Substitutions in a nanobody against a DUF2185 protein

The starting design is a nanobody modelled with all three of its binding loops against a DUF2185 domain-containing protein from Gammaproteobacteria.

Target sequence: MNKNVFDISEDTVVVTSTYIVKEKMPILYVMHEFDEVEGVIWQFHSGNNDYETDKILLVSLKNILNIDTTISDVSNLPVGFIARRKFIGDEWVFCQE

Starting nanobody: QVQLQESGGGLVQAGGSLRLSCAASGTDVRYNLTGWYRQAPGKERELVAGILIAGYIKYADSVKGRFTISRDNAKNTVYLQMNSLKPEDTAVYYCAVKIRFVDDDGEEPEYWGQGTQVTVSS

Computed backbone of the complex, before any changes:
Amino acid sequence: MNKNVFDISEDTVVVTSTYIVKEKMPILYVMHEFDEVEGVIWQFHSGNNDYETDKILLVSLKNILNIDTTISDVSNLPVGFIARRKFIGDEWVFCQE
Amino acid sequence: QVQLQESGGGLVQAGGSLRLSCAASGTDVRYNLTGWYRQAPGKERELVAGILIAGYIKYADSVKGRFTISRDNAKNTVYLQMNSLKPEDTAVYYCAVKIRFVDDDGEEPEYWGQGTQVTVSS
């Protein structure tokens, strides 16, 4: 159903939260970062500023694309950048971290 | 099958240090919320520290600044460095992993080690 326009496999493990997966909040905050231990990591969050460790979940990129197809618009977010929007369908604003 | 091997417990004088290890098999520590919990006699088991991917780390207020949790992906092992130990840190310390990769129905299996005794004498 949803085409993967990201430069990584749709089976790639990405970071999200119970707010996205269980509480169905919109994805409004995306991070594309490099970690010296983990390598390149994508994170998809609600933007509610609650990043408590017990709220964090791991899913496939495929799962995120199935939740919200409009996240494909951030596929060109450079490593070291974040993206924010105000609501689903809004334009993303890219900021260097 | 998921198995957790704890080590590093023992008897130490107050002000001393110990390093606990939790070696995992049957699961990848990168995809786990790995926590150290402790239980003193007659008390409820409490979280001491937890670690997940991407720098997600939590500490109990009582150990902040004294304990450091870390992960070695190559060894599939999580460590708890315990410095400036106090008699009130005396407890059985348990390693636990919660599988945080949830692709479909959101099941989050949880596994526990057997525990290792830490005794801090004054």

Residues are numbered sequentially along each chain, not by an antibody scheme. The nanobody's CDR3 pairs backbone to backbone with a target strand at Leu58, CDR1 and CDR2 pack nearby, and two framework residues reach the target's Glu38. Each variant is made from the incumbent, the best design so far, and compared with it. All structures and binding effects here are computed estimates that only experiments could confirm.

1. What comes of changing leucine 52 to methionine? This CDR2 leucine packs against the target's Ile56. The variant scores above the starting design and becomes the incumbent. Met52 touches the target's Ile56, Leu57 and Leu58, and the binder's Arg100 now also meets Leu57. The longer, flexible chain probably covers more of this hydrophobic strand.

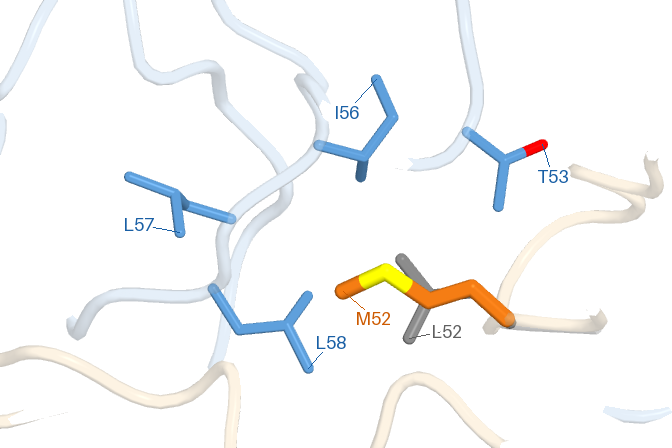
Leucine 52 to methionine beside Thr53, Ile56, Leu57 and Leu58, with the old side chain gray, the new one orange and target residues blue. The close-ups each come from a single predicted structure, whose polar contacts are dashed; the text goes by what most predictions agree on, which may be fewer bonds.

2. How does phenylalanine 101 to glycine fare? The CDR3 ring rests on the target's Val13, Leu58 and Val59. This variant scores far below the incumbent. No reliable binding pose emerges, plausibly because glycine both strips away hydrophobic contact and loosens the loop.

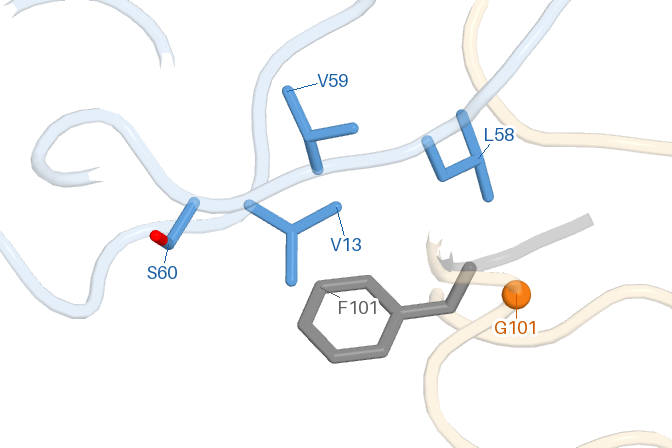
Phenylalanine 101 to glycine, with the target's Val13, Leu58, Val59 and Ser60.

3. What about arginine 100 to leucine? The CDR3 arginine hydrogen-bonds to the backbone of the target's Asp54 and Ile56, packs on Leu57 and pairs backbones with Leu58. The result falls far below the incumbent. Leu100 only grazes the strand, and several other contacts vanish, including the backbone bond from the binder's Val102 to Leu58. Leucine has no side-chain hydrogen-bond donors, so the loop likely loses an anchor.

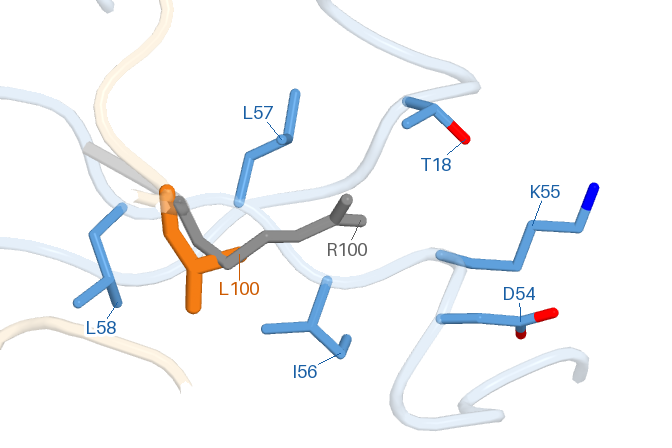
Arginine 100 to leucine, with the target's Asp54, Lys55, Ile56, Leu57 and Leu58.

4. What happens on changing alanine 54 to arginine? This CDR2 alanine makes only faint contact with the target's Glu33, Asp35, Glu38, Ile41 and Gln43. The variant scores below the incumbent. Arg54 forms a salt bridge with Glu33 and packs on Ile41, so the contacts do not explain the drop.

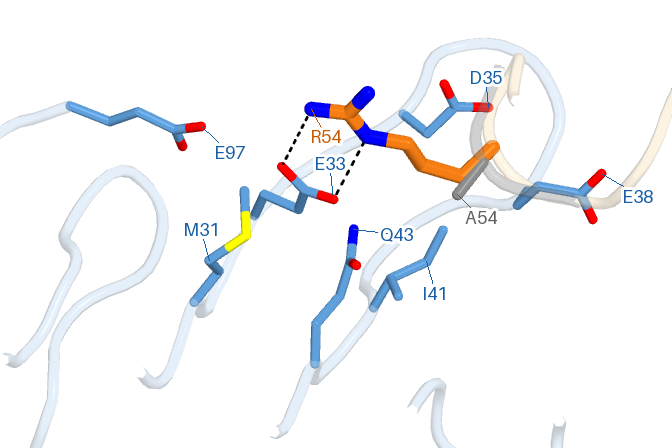
Alanine 54 to arginine, with the target's Glu33, Asp35, Glu38, Ile41 and Gln43.

5. How does the design respond to changing valine 102 to tryptophan? The CDR3 valine packs on the target's Leu57 and shares a backbone hydrogen bond with Leu58. It scores far below the incumbent. Trp102 keeps that bond but lies against Val21 and Val59 instead, while the binder's Asp103 loses its hydrogen bonds to the target's Ser60 and Asn63. The bulky ring seems to displace its neighbour.

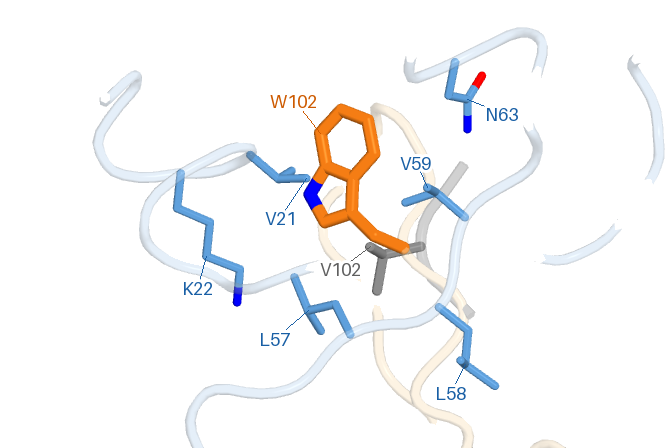
Valine 102 to tryptophan, with the target's Val21, Leu57, Leu58, Val59 and Asn63.

6. What follows from tyrosine 56 to threonine? The CDR2 tyrosine hydrogen-bonds to the target's Gln43 and packs against both Gln43 and Ile56. The variant lands far below the incumbent. Its placement on the target becomes uncertain. Threonine keeps a hydroxyl but probably lacks the reach and flat surface to stand in for the ring.

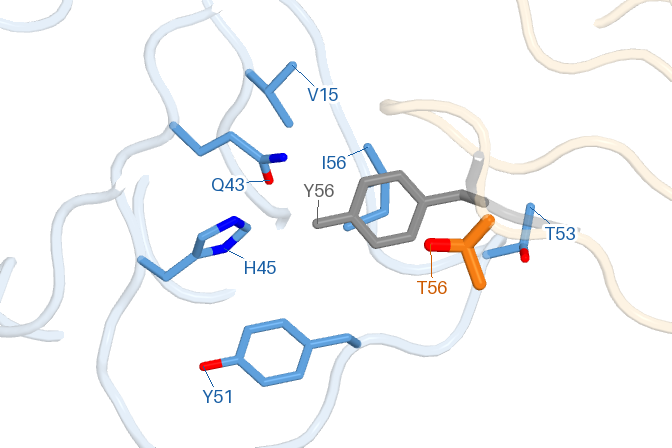
Tyrosine 56 to threonine, laid onto the incumbent's pose, with the target's Gln43, His45, Tyr51 and Ile56.

7. In CDR1, what does tyrosine 31 to isoleucine do? The tyrosine covers the target's Val13 and Leu58. This one scores below the incumbent. Ile31 retains only Leu58, suggesting it is too short to span both. Gains elsewhere, including a salt bridge from the binder's Arg30 to the target's Glu38, do not compensate.

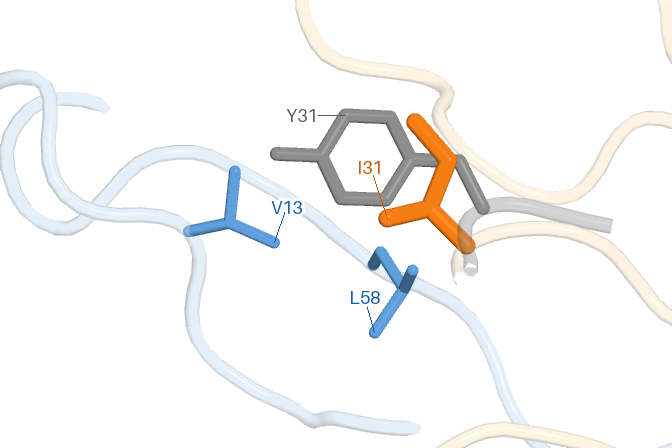
Tyrosine 31 to isoleucine, with the target's Val13 and Leu58.

8. What is the effect of methionine 52 to isoleucine? The methionine lies along the target's Ile56, Leu57 and Leu58. Scoring above the incumbent, this variant takes its place. Ile52 trades Leu57 for Thr53, while the binder's Leu33 gains the target's Asp54 and its Tyr56 gains the target's Tyr51. A stiffer side chain, branched next to the backbone, may seat this part of the nanobody more snugly.

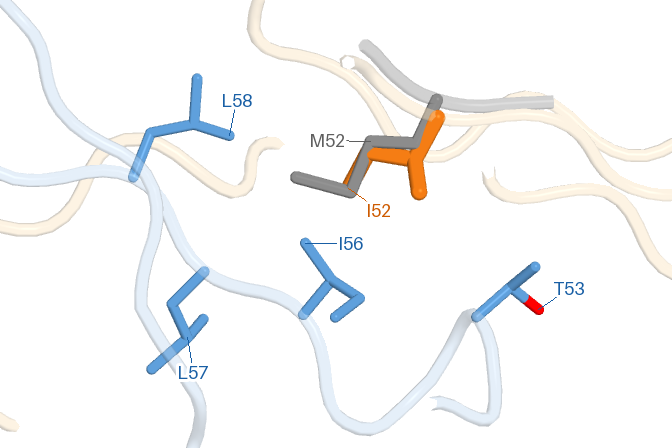
Methionine 52 to isoleucine, with the target's Thr53, Ile56, Leu57 and Leu58.

9. Where does alanine 54 to glycine lead? The alanine sits loosely by the target's Glu33, Asp35, Glu38, Ile41 and Gln43. The variant scores about level with the incumbent, which stays. Gly54 merely brushes Glu33 and Gln43, and the binder's Tyr56 adds a hydrogen bond to the target's His45. The methyl group apparently contributes little.

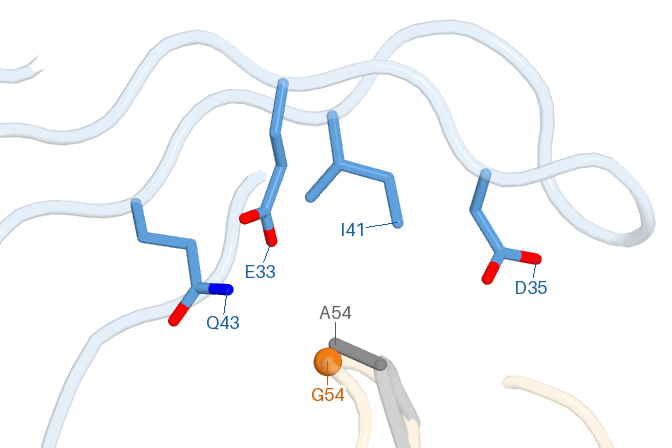
Alanine 54 to glycine, with the target's Glu33, Asp35, Ile41 and Gln43.

10. How does lysine 58 to arginine compare? This CDR2 lysine forms a salt bridge with Glu52 in a target loop. The score is essentially unchanged, and the lysine is kept. Arginine makes the same bridge, so either positive side chain seems to serve.

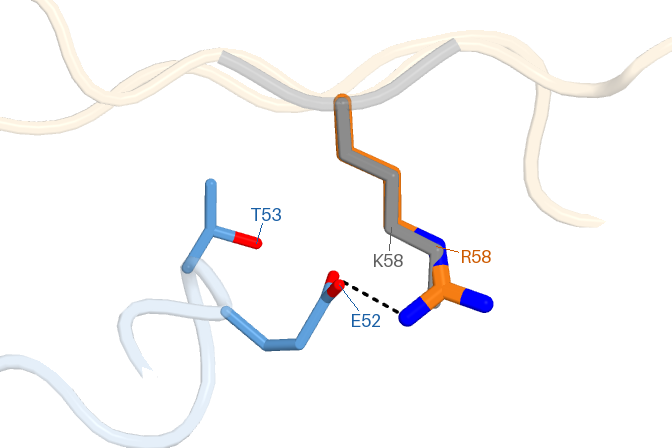
Lysine 58 to arginine, with the target's Glu52 and Thr53.

11. What results from phenylalanine 101 to valine? The ring spans the target's Val13, Leu58 and Val59. The substitution puts the design far below the incumbent. Val101 hardly reaches Leu58, and the binder's Asp103 loses its hydrogen bonds to the target's Ser60. Together with the glycine variant, this suggests that the site needs a large hydrophobic group.

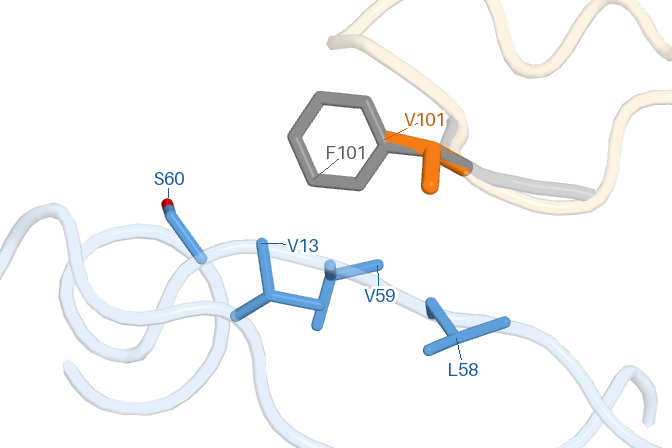
Phenylalanine 101 to valine, with the target's Val13, Leu58, Val59 and Ser60.

12. What if two substitutions come together, glycine 50 to serine and glutamate 110 to leucine? Gly50 in CDR2 just skims the target's Thr53, and Glu110 in CDR3 has no lasting target contact. The pair scores above the incumbent, and both are carried forward. Ser50 hydrogen-bonds to Thr53, Leu110 still makes no steady contact, and the binder's Asp103 now packs on the target's Val59 and Ser60. The new hydrogen bond could help, but neither substitution is tested alone, so the credit cannot be assigned.

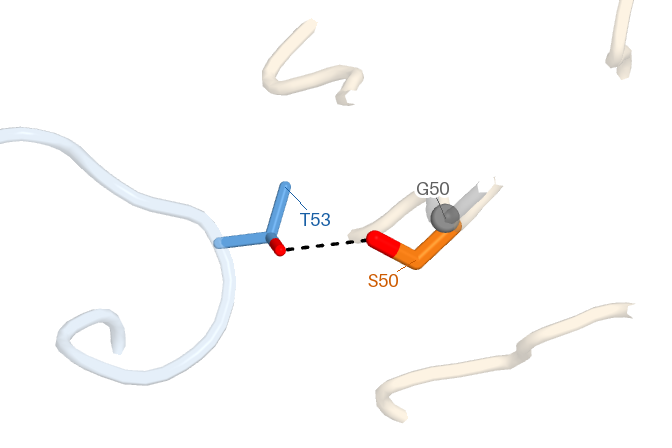
Glycine 50 to serine, with the target's Thr53.

13. How do isoleucine 53 to histidine and alanine 54 to tyrosine fare together? The CDR2 isoleucine packs on the target's Val15, Glu38 and Leu58, while the alanine lightly touches the patch around Glu33. This variant scores far below the incumbent. His53 keeps those partners and adds Ile41, and Tyr54 meets Asp35. However, the binder's Ile52 loses Leu58, and its Asp103 stops packing on Val59 and Ser60. Two adjacent rings may shift the fit, though either could be responsible.

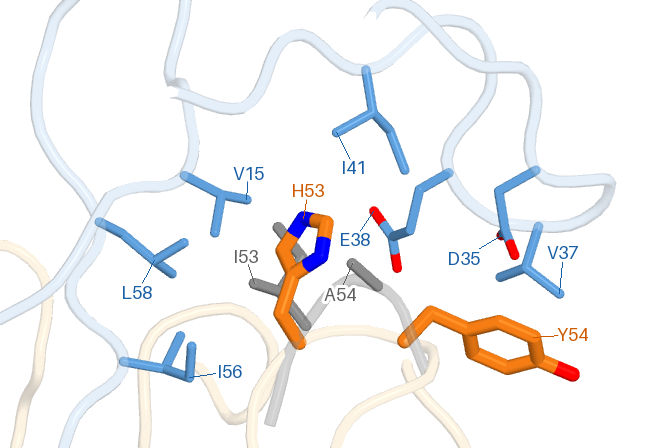
Isoleucine 53 to histidine and alanine 54 to tyrosine, with the target's Val15, Asp35, Glu38, Ile41 and Leu58.

14. What about serine 50 to leucine with isoleucine 52 to threonine? The serine hydrogen-bonds to the target's Thr53, and the isoleucine packs on Thr53, Ile56 and Leu58. Far below the incumbent is where this pair scores. The model finds no dependable pose. Leucine removes a hydroxyl and adds bulk, while threonine brings polarity to a largely hydrophobic contact, and either or both may be the cause.

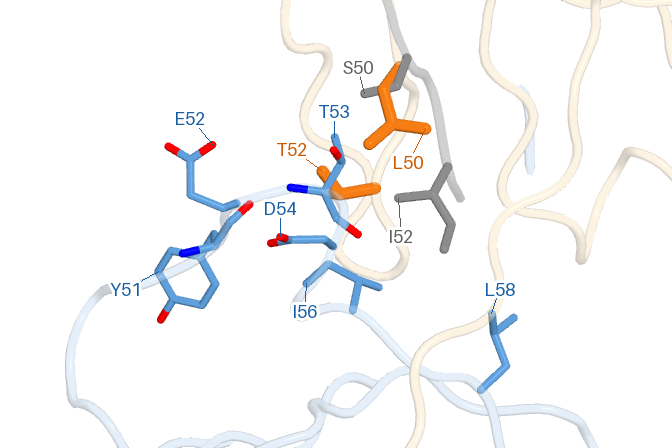
Serine 50 to leucine and isoleucine 52 to threonine, laid onto the incumbent's pose, with the target's Thr53, Ile56 and Leu58.

15. What does isoleucine 52 to leucine do by itself? The isoleucine contacts the target's Thr53, Ile56 and Leu58. Restoring the starting residue scores far below the incumbent. Leu52 touches only Ile56, and the binder's Leu33, Ile53 and Tyr56 lose the target's Asp54, Val15 and Tyr51, respectively. Since the two isomers are the same size, shape is the likely difference.

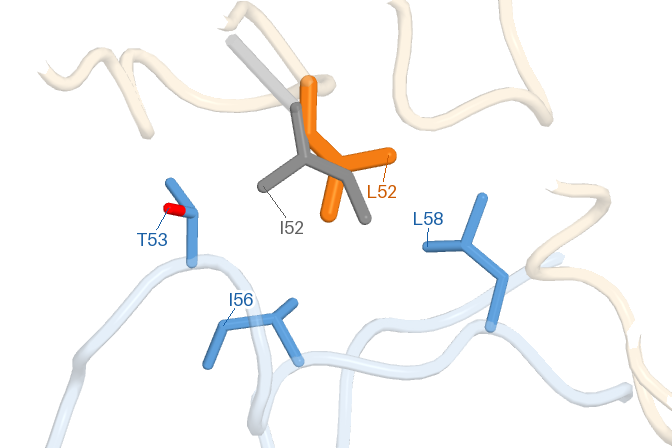
Isoleucine 52 to leucine, with the target's Thr53, Ile56 and Leu58.

16. What comes of arginine 30 to threonine? This CDR1 arginine has only glancing contact with the target's Glu38 and Leu58. The variant scores about the same as the incumbent and is not adopted. Thr30 is just as peripheral, which probably explains the indifference.

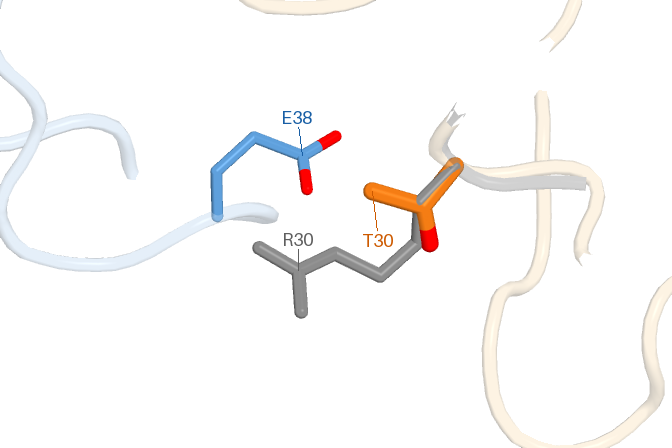
Arginine 30 to threonine, with the target's Glu38.

The best design overall is variant 12, which carries Ser50, Ile52 and Leu110. It scores far above the start, and its interface is predicted with confidence.

Final nanobody: QVQLQESGGGLVQAGGSLRLSCAASGTDVRYNLTGWYRQAPGKERELVASIIIAGYIKYADSVKGRFTISRDNAKNTVYLQMNSLKPEDTAVYYCAVKIRFVDDDGEEPLYWGQGTQVTVSS

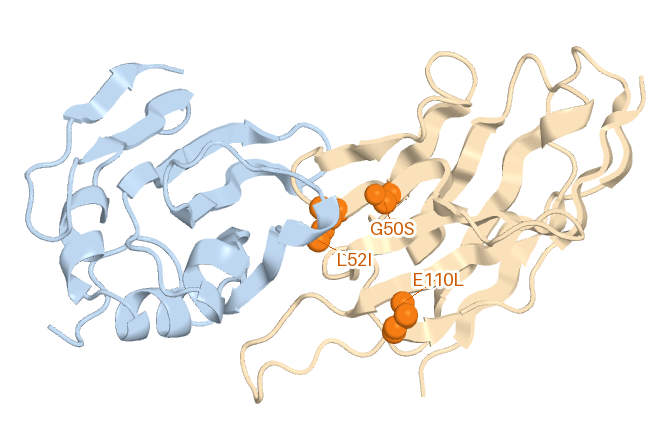
The final complex, with the target pale blue, the binder pale orange and side chains that differ from the start as orange spheres.

The predictions favor a binder that covers the target's hydrophobic surface around Val13 and Ile56 to Val59 while pairing backbones with Leu58. In CDR3, that means a long hydrogen-bond donor such as arginine at 100, a large ring at 101 and a compact valine at 102, leaving Asp103 able to reach the target's Ser60 and Asn63. Elsewhere they favor tyrosines at binder positions 31 and 56, and isoleucine over methionine over leucine at 52. The best design also has a small hydroxyl at 50 facing the target's Thr53, a hydrophobic Ile53 of its own and a positive charge at 58 opposite the target's Glu52, though the need for each is not isolated.

The predictions argue against shrinking the aromatic residues, swapping Arg100 for leucine, or putting bulk at 102. Position 54 appears best left small, even though arginine there can form a salt bridge.